Mutating a nanobody against a Bacillota effector binding protein

The surface this nanobody covered was a strand of alternating aromatic and acidic side chains, the loop that follows it, and a nearby acidic patch. It belongs to an integron-associated effector binding protein domain-containing protein from Bacillota.

Target sequence: MQTIIIVLDPGELVNPDLDLRYCVPDRIAELTNDSIRDNGYDYIDTEEHKPGPLMGIWLETEDAGENWPAVLNILQMEKFRGNDLSKSAKIYISDHEADDIENCVLVYPQ

Starting nanobody: QVQLVETGGGLVQPGGSLRLSCTASGFSVSKHAMTWYRQAPGKQRELVAVITAKIGITNYTDSVRGRFTISRDNTKNMVYLQMNSLKPEDTAVYYCNVIRFDSWGQGTQVTVSS

In silico complex, binder last:
Amino acid sequence: MQTIIIVLDPGELVNPDLDLRYCVPDRIAELTNDSIRDNGYDYIDTEEHKPGPLMGIWLETEDAGENWPAVLNILQMEKFRGNDLSKSAKIYISDHEADDIENCVLVYPQ
Amino acid sequence: QVQLVETGGGLVQPGGSLRLSCTASGFSVSKHAMTWYRQAPGKQRELVAVITAKIGITNYTDSVRGRFTISRDNTKNMVYLQMNSLKPEDTAVYYCNVIRFDSWGQGTQVTVSS
């Protein structure tokens, strides 16, 4: 399985809501007929991003390179808890199972 | 196989201290956010403390802020909860959790009583 990670910065959201960790992957799985599925969440902390951690939403799929544009399209078409996530989200991918963004490639923003 | 084992619970007088330990296996505590939860009899499980993976940013529920400290030892693959100034309302079973894998230990009982 391959990895897509949506990285959210709560400081960039109009409504930073922890339910995003559930409603975002649930909606993506629904719209993609489970071809892109929820694979958990975690906090991401880096020296470059203070004062607080980012939220990482892990997704699994058979082909992350093929499928990540569908994730972006969904974030562009829909608001989640009143947020336009496409304005500030980052998307990382990997061609394997990855536990952190250091083993992934940033694909959005370009 | 992800496993978490909590130890260090016990009976303590109000105002006393305990240190809880969580031994992790099957993953590295340095790579994932770790949390402590507690559950008092007849109540829902509540968040107590969280520590993030790389930098170790900590946060606490308001009722324990300033009294409890979460920490970790990456070389032993362990997470700790130092509990000071204990109150009877801290009486609960305490659970260690790794968020990424939604995995829980069996819990350790803390009882604060005169």

Nothing was measured in a lab: every structure and outcome came from a prediction model and its assessment of the interface. Residues are numbered sequentially along each chain, without an antibody numbering scheme.

At the start, the nanobody's CDR1 loop met the target's Asp42 and Tyr43, CDR2 gathered around the target's Asp45, and CDR3 covered the strand from Asn39 to Tyr43. A script chose the mutations, all in the nanobody. Each candidate was built on and compared with the best design so far, called the template.

The first candidate combined Ile99Phe and Arg100Leu in CDR3 and was predicted to bind far more weakly. Ile99 had rested against the target's Tyr41 and Tyr43, while Arg100 hydrogen-bonded to the target's Asn39 backbone and lay along Asp42 and Trp58. The model could not place this variant with confidence. A bulkier ring, the loss of a positive charge beside an aspartate, or both could have been responsible.

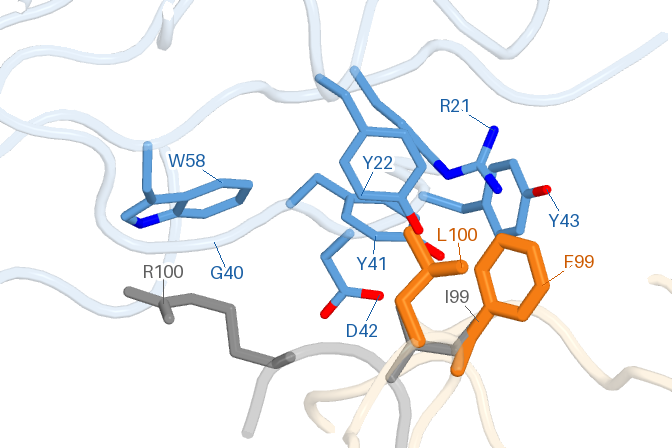
Ile99Phe and Arg100Leu laid onto the template's pose near target Tyr41, Asp42, Tyr43 and Trp58, with old side chains gray, new ones orange and target residues blue. Each close-up shows one of several predicted models, with close polar atoms joined by dashes; a bond that most other predictions lack is treated as absent in the text.

Val50Leu, in CDR2, was predicted to bind far more tightly. Both side chains touched the target's Tyr43, so the contact partner did not change. Leucine reaches one carbon farther and may have fitted more snugly against the aromatic ring. This candidate became the template.

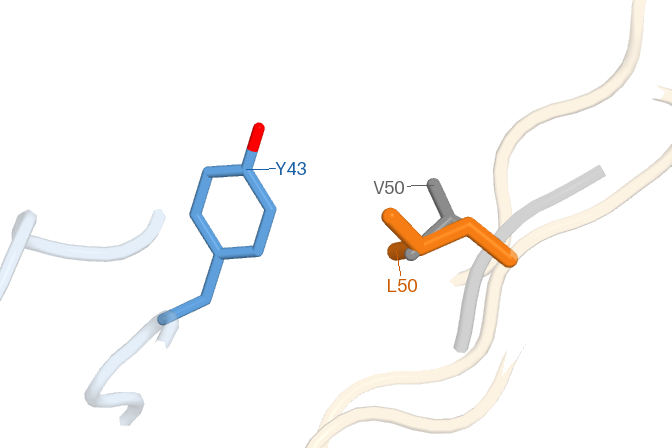
Val50Leu beside target Tyr43.

Ile57Thr, also in CDR2, was expected to hurt badly. The isoleucine had only grazed the target's Asp45, Gly52 and Pro53, whereas the threonine made a hydrogen bond to Asp45. The contacts alone did not explain the result. Possibly even light hydrophobic cover over this loop was worth more than a polar bond that had to compete with water.

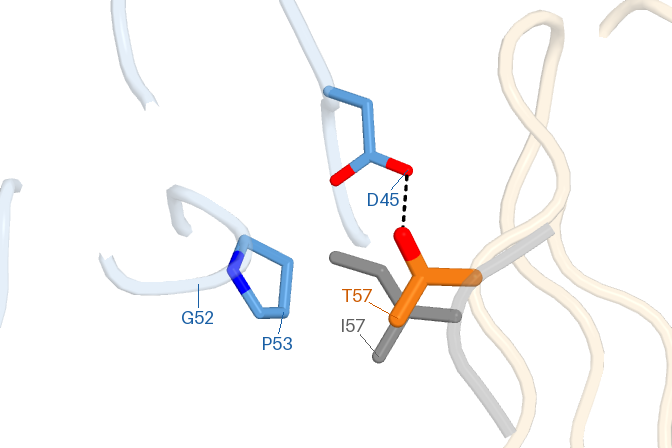
Ile57Thr with target Asp45, Gly52 and Pro53.

Pairing Ala33Gly in CDR1 with Ile99Pro in CDR3 was predicted to improve binding. Gly33 kept the backbone hydrogen bond to the target's Asp42 but gave up alanine's contact with Tyr43, and Pro99 lay against Tyr41 and Tyr43 as isoleucine had. Elsewhere, the nanobody's Thr35 and Thr52 reached Tyr43 and its Leu50 reached the target's Pro53, while its Lys54 lost a backbone hydrogen bond to Asp45. Smaller side chains may have let the nanobody settle closer, though neither mutation could be credited separately. Both joined Leu50 in the new template.

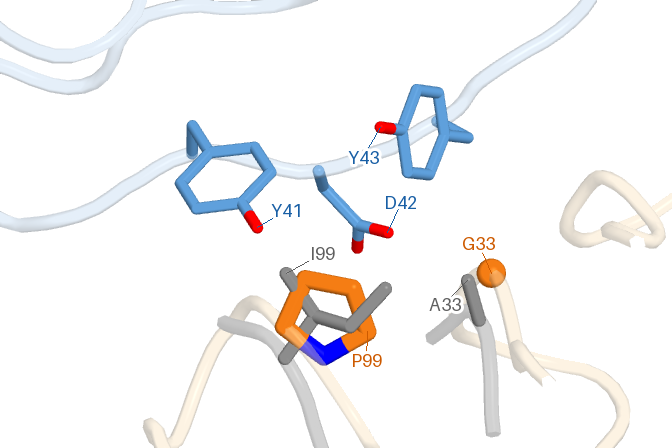
Ala33Gly and Ile99Pro along target Tyr41, Asp42 and Tyr43.

With Pro99His, the nanobody was predicted to bind more weakly. Histidine still touched both target tyrosines and added a hydrogen bond to Asp42. However, the nanobody's His32 lost its own bond to Asp42, Thr35 left Tyr43, and Leu50 left the target's Pro53. The larger residue seemed to gain locally while unsettling its neighbors, so proline stayed.

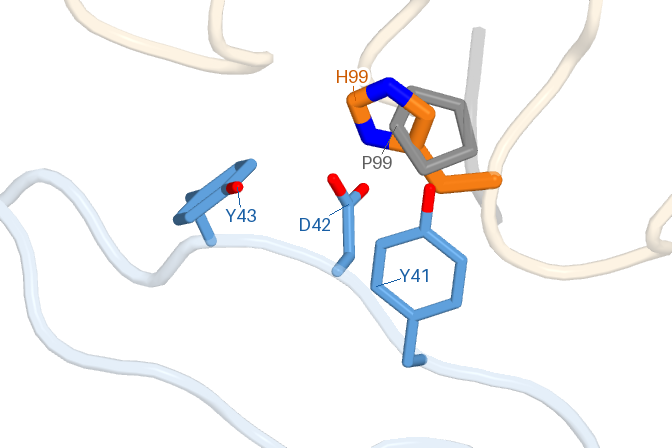
Pro99His with target Tyr41, Asp42 and Tyr43.

Thr35Tyr, at the end of CDR1, was predicted to be very damaging. Threonine had sat against the target's Tyr43; the tyrosine instead met Tyr41 and hydrogen-bonded to Asp42. The nanobody's Tyr37 gained a bond to Tyr41, but His32 lost its bond to Asp42 and Leu50 again parted from Pro53. The big ring probably forced a poorer overall fit.

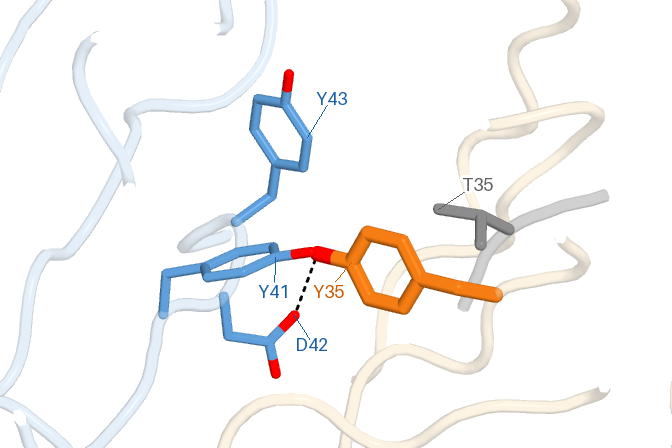
Thr35Tyr near target Tyr41, Asp42 and Tyr43.

A candidate carrying Gly33Gln and Thr52Ser was predicted to impair binding severely, and it had no reliable placement. In the template, Gly33 bonded to the target's Asp42 through its backbone, and Thr52 hydrogen-bonded to Asp45 while touching Tyr43, Ile44 and Pro53. Glutamine added bulk close to the strand, and serine kept the hydroxyl but removed a methyl group. Either change might have spoiled the fit.

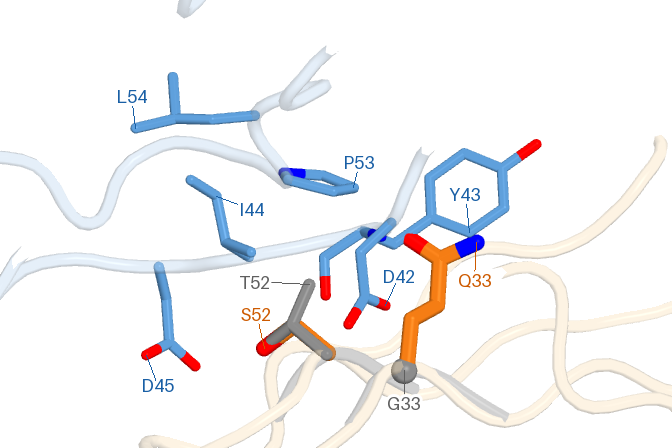
Gly33Gln and Thr52Ser laid onto the template's pose near target Asp42, Tyr43, Ile44, Asp45 and Pro53.

Together, Gly56Tyr and Pro99Glu were expected to hurt greatly. The model gave no trustworthy arrangement of the complex. Gly56, in CDR2, had offered its backbone to the target's Asp45 in a turn that may not accommodate a side chain. Glutamate, meanwhile, would bring a negative charge to the tyrosine pair, close to the target's Asp42.

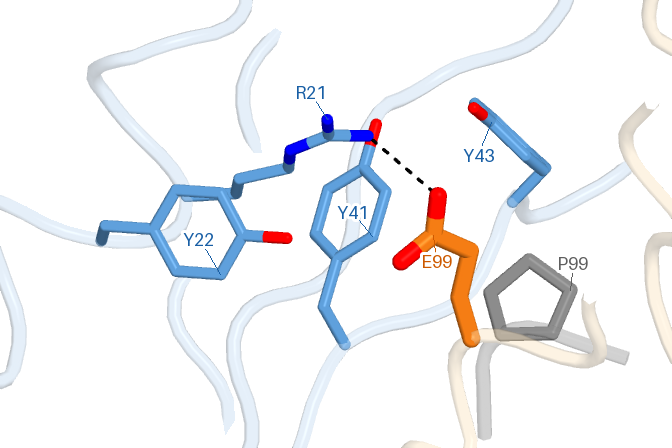
Pro99Glu with target Arg21, Tyr22, Tyr41 and Tyr43.

The combination of Gly33Leu and Ile55Leu was predicted to bind much more weakly, with its position on the target left uncertain. Ile55, in CDR2, had made a backbone hydrogen bond to the target's Asp45 and touched Glu47 and Lys50. Leucine there changed only the branching, while leucine in place of Gly33 added considerable bulk beside Asp42. Crowding was a plausible cause, but this pair could not establish it.

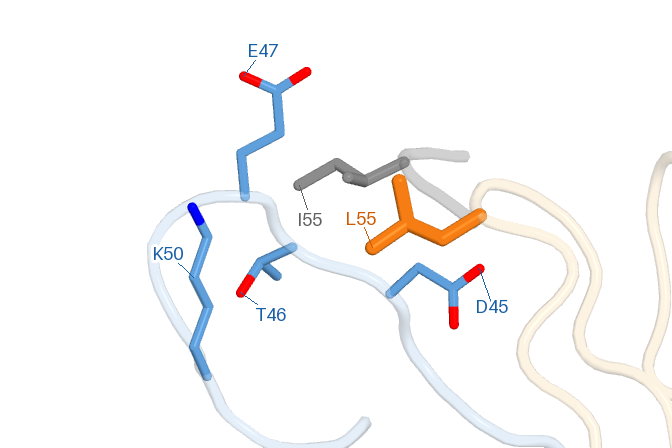
Ile55Leu near target Asp45, Thr46, Glu47 and Lys50.

Gly33Lys on its own was predicted to be highly damaging. A positive charge next to the target's Asp42 might look attractive, yet the model found no convincing way to seat the nanobody. Glycine and alanine had both bonded to Asp42 through the backbone, while every variant with a long side chain here lacked a dependable placement. That pattern suggested a shortage of room.

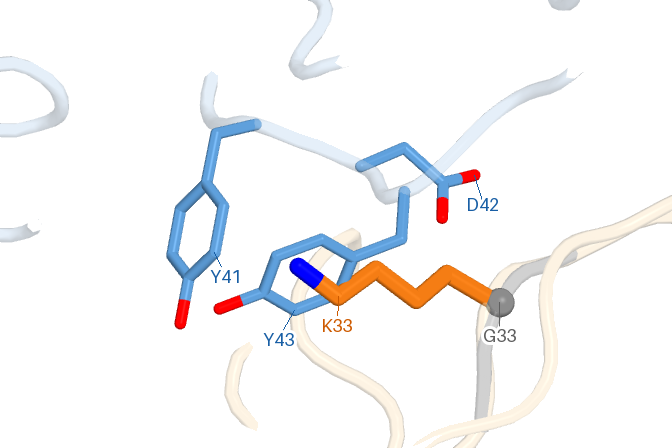
Gly33Lys laid onto the template's pose beside target Tyr41, Asp42 and Tyr43.

Lys54Arg, in CDR2, was predicted to be tolerated, with essentially no change. Like lysine, arginine formed salt bridges with the target's Asp100 and Glu102. This acidic patch appeared to accept either positive side chain, and the template kept lysine.

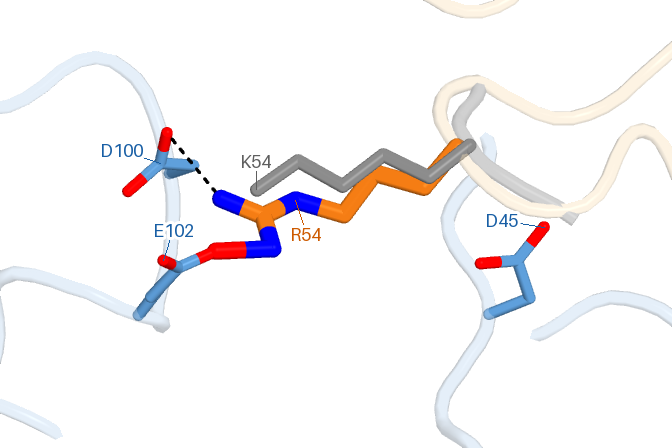
Lys54Arg with target Asp45, Asp100 and Glu102.

Ile57Lys with Pro99Phe was predicted to impair binding heavily, and no secure placement emerged. In this template, Ile57 lay against the target's Asp45, Lys50, Gly52 and Pro53. Lysine would put a positive charge near the target's own Lys50, while phenylalanine could crowd Tyr41 and Tyr43. Their effects could not be separated.

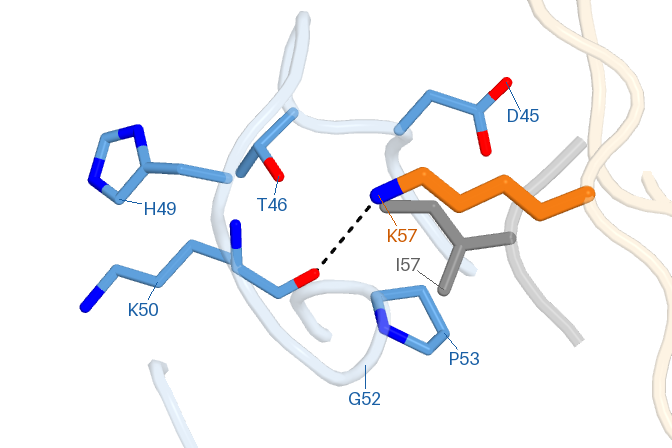
Ile57Lys near target Asp45, Lys50, Gly52 and Pro53.

Ile55Asn was expected neither to help nor to hurt. Asparagine kept the backbone hydrogen bond to the target's Asp45 but no longer touched Glu47 or Lys50, suggesting that the main chain mattered more than the side chain here. The nanobody's His32 and Ala53 also lost hydrogen bonds, to Asp42 and Tyr43 respectively, so a lost bond did not always carry a visible cost. The template was unchanged.

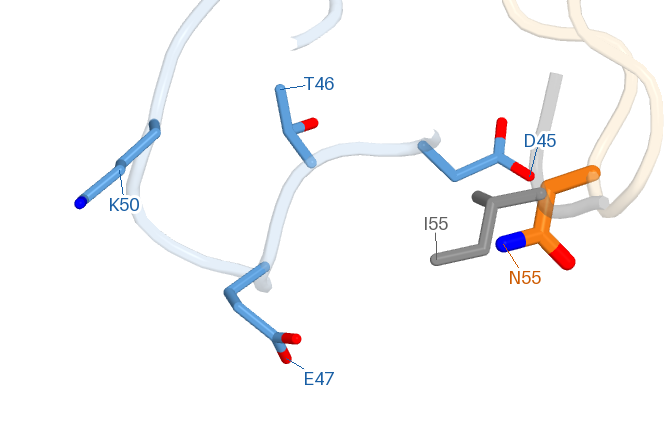
Ile55Asn with target Asp45, Thr46, Glu47 and Lys50.

The candidate with Asn59Glu and Pro99Thr was predicted to bind far more weakly. Asn59, in CDR2, had rested on the target's Pro53, which glutamate only brushed. Thr99 kept both tyrosine contacts and added Asp42, but the nanobody's Thr35 and Thr52 came off Tyr43 and Leu50 came off Pro53. The packing around Tyr43 seemed to have loosened, through either mutation or both.

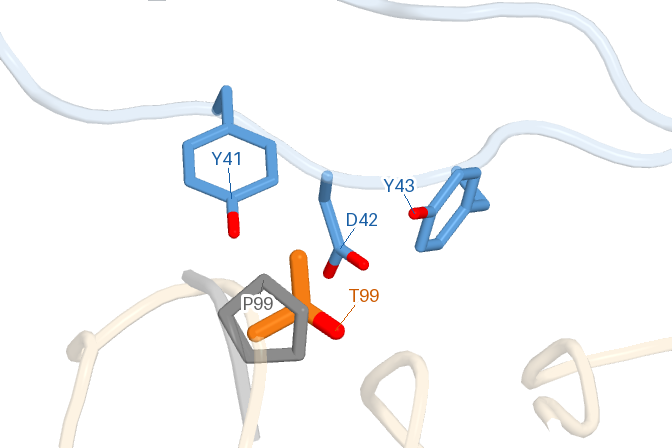
Pro99Thr beside target Tyr41, Asp42 and Tyr43.

Thr35Ser plus Ile55Leu looked conservative on paper and was predicted to be very damaging. Without threonine's methyl group, Ser35 scarcely reached the target's Tyr43. Leu55 kept the backbone bond to Asp45 but lost the target's Lys50, and the nanobody's Leu50 slipped off Pro53. Since position 55 had accepted asparagine, serine was the likelier culprit, though it was never tested alone.

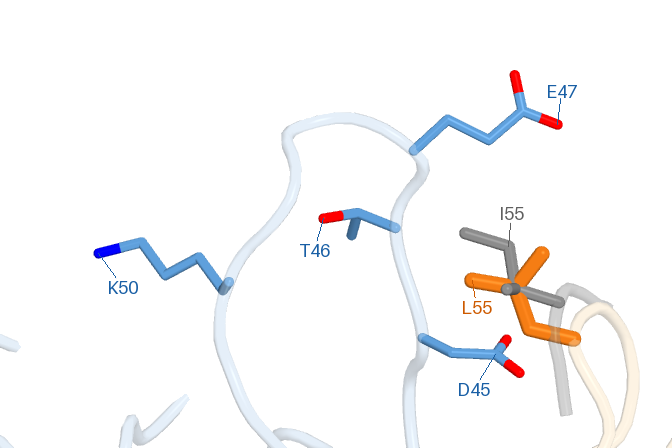
Ile55Leu among target Asp45, Thr46, Glu47 and Lys50.

Pro99Arg was expected to hurt substantially. Arginine kept contact with the target's Tyr41 and Tyr43 and formed a salt bridge with Asp42. Yet the nanobody's Thr35 and Leu50 both lost Tyr43, and His32 lost its bond to Asp42. As with histidine, a new polar interaction apparently could not make up for disturbed packing nearby.

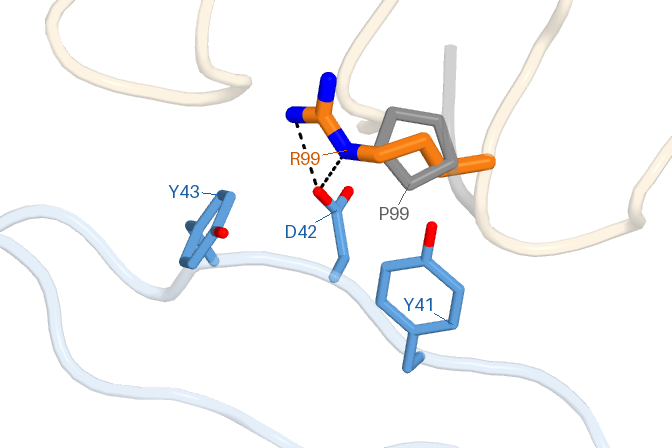
Pro99Arg with target Tyr41, Asp42 and Tyr43.

Combining Ile57Leu with Pro99Arg was likewise predicted to impair binding severely. Arg99 again paired with the target's Asp42, and Thr35 and Leu50 again left Tyr43. Leu57 touched only Asp45, giving up isoleucine's contacts with the target's Lys50, Gly52 and Pro53. Arginine alone had already caused a large predicted loss, so leucine's share was unclear.

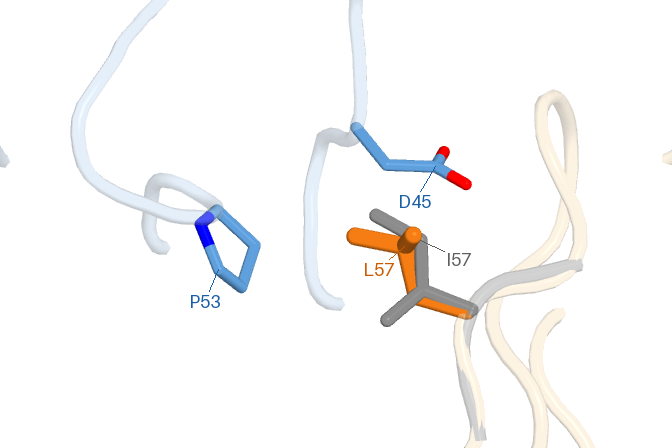
Ile57Leu near target Asp45 and Pro53, with the template laid onto the candidate's pose.

Pro99Trp was predicted to bind much more weakly, and the model could not settle on a position for the nanobody. Aromatic rings often pack well together, but the space that proline occupied against the target's Tyr41 and Tyr43 was probably too small for tryptophan.

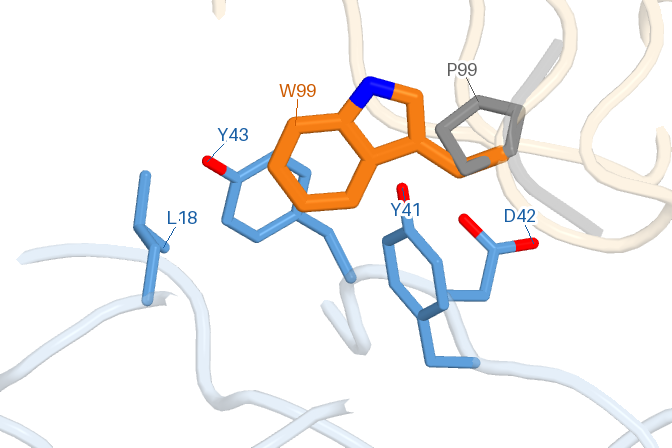
Pro99Trp near target Leu18, Tyr41, Asp42 and Tyr43.

Gly56Gln together with Pro99Thr was expected to hurt greatly. Gln56 lost glycine's backbone hydrogen bond to the target's Asp45 and made only glancing contact with it. Thr99 again touched Tyr41, Asp42 and Tyr43, while the nanobody's Thr35 left Tyr43 and Leu50 left Pro53. Those same losses had appeared in the other Thr99 candidate, hinting that threonine contributed, though a distorted CDR2 turn may have too.

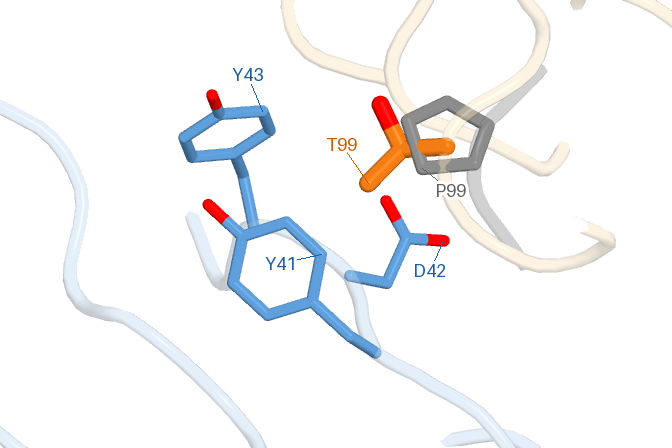
Pro99Thr against target Tyr41, Asp42 and Tyr43.

The best design was therefore the template carrying Ala33Gly, Val50Leu and Ile99Pro. It was predicted to bind far more tightly than the starting nanobody, with moderate confidence in the modelled interface.

Final nanobody: QVQLVETGGGLVQPGGSLRLSCTASGFSVSKHGMTWYRQAPGKQRELVALITAKIGITNYTDSVRGRFTISRDNTKNMVYLQMNSLKPEDTAVYYCNVPRFDSWGQGTQVTVSS

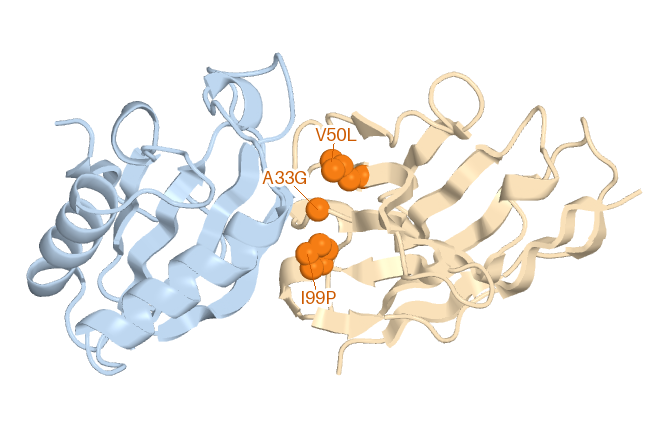
The whole final complex, with the target pale blue, the nanobody pale orange and the side chains that differ from the start shown as orange spheres.

On this target, the predictions favored close, compact packing around Tyr41 and Tyr43. That meant leucine at nanobody position 50, threonine at 35, and glycine at 33 paired with proline at 99. Beside them, the nanobody's Arg100 bonded to the strand's backbone and lay along Asp42 and Trp58, though its contribution was never isolated.

Around the target's Asp45, the favored design supplied hydrogen bonds from Thr52 and the backbones of residues 55 and 56, with glycine at 56 and isoleucine at 57 covering the loop near Pro53. Position 55 accepted isoleucine or asparagine, and either lysine or arginine at 54 suited the target's Asp100 and Glu102.

The predictions argued against long or bulky side chains at nanobody positions 33, 35 and 99, and against trading Ile57 for threonine. New hydrogen bonds or salt bridges to the target's Asp42 were a poor bargain whenever they came with disturbed packing on Tyr43.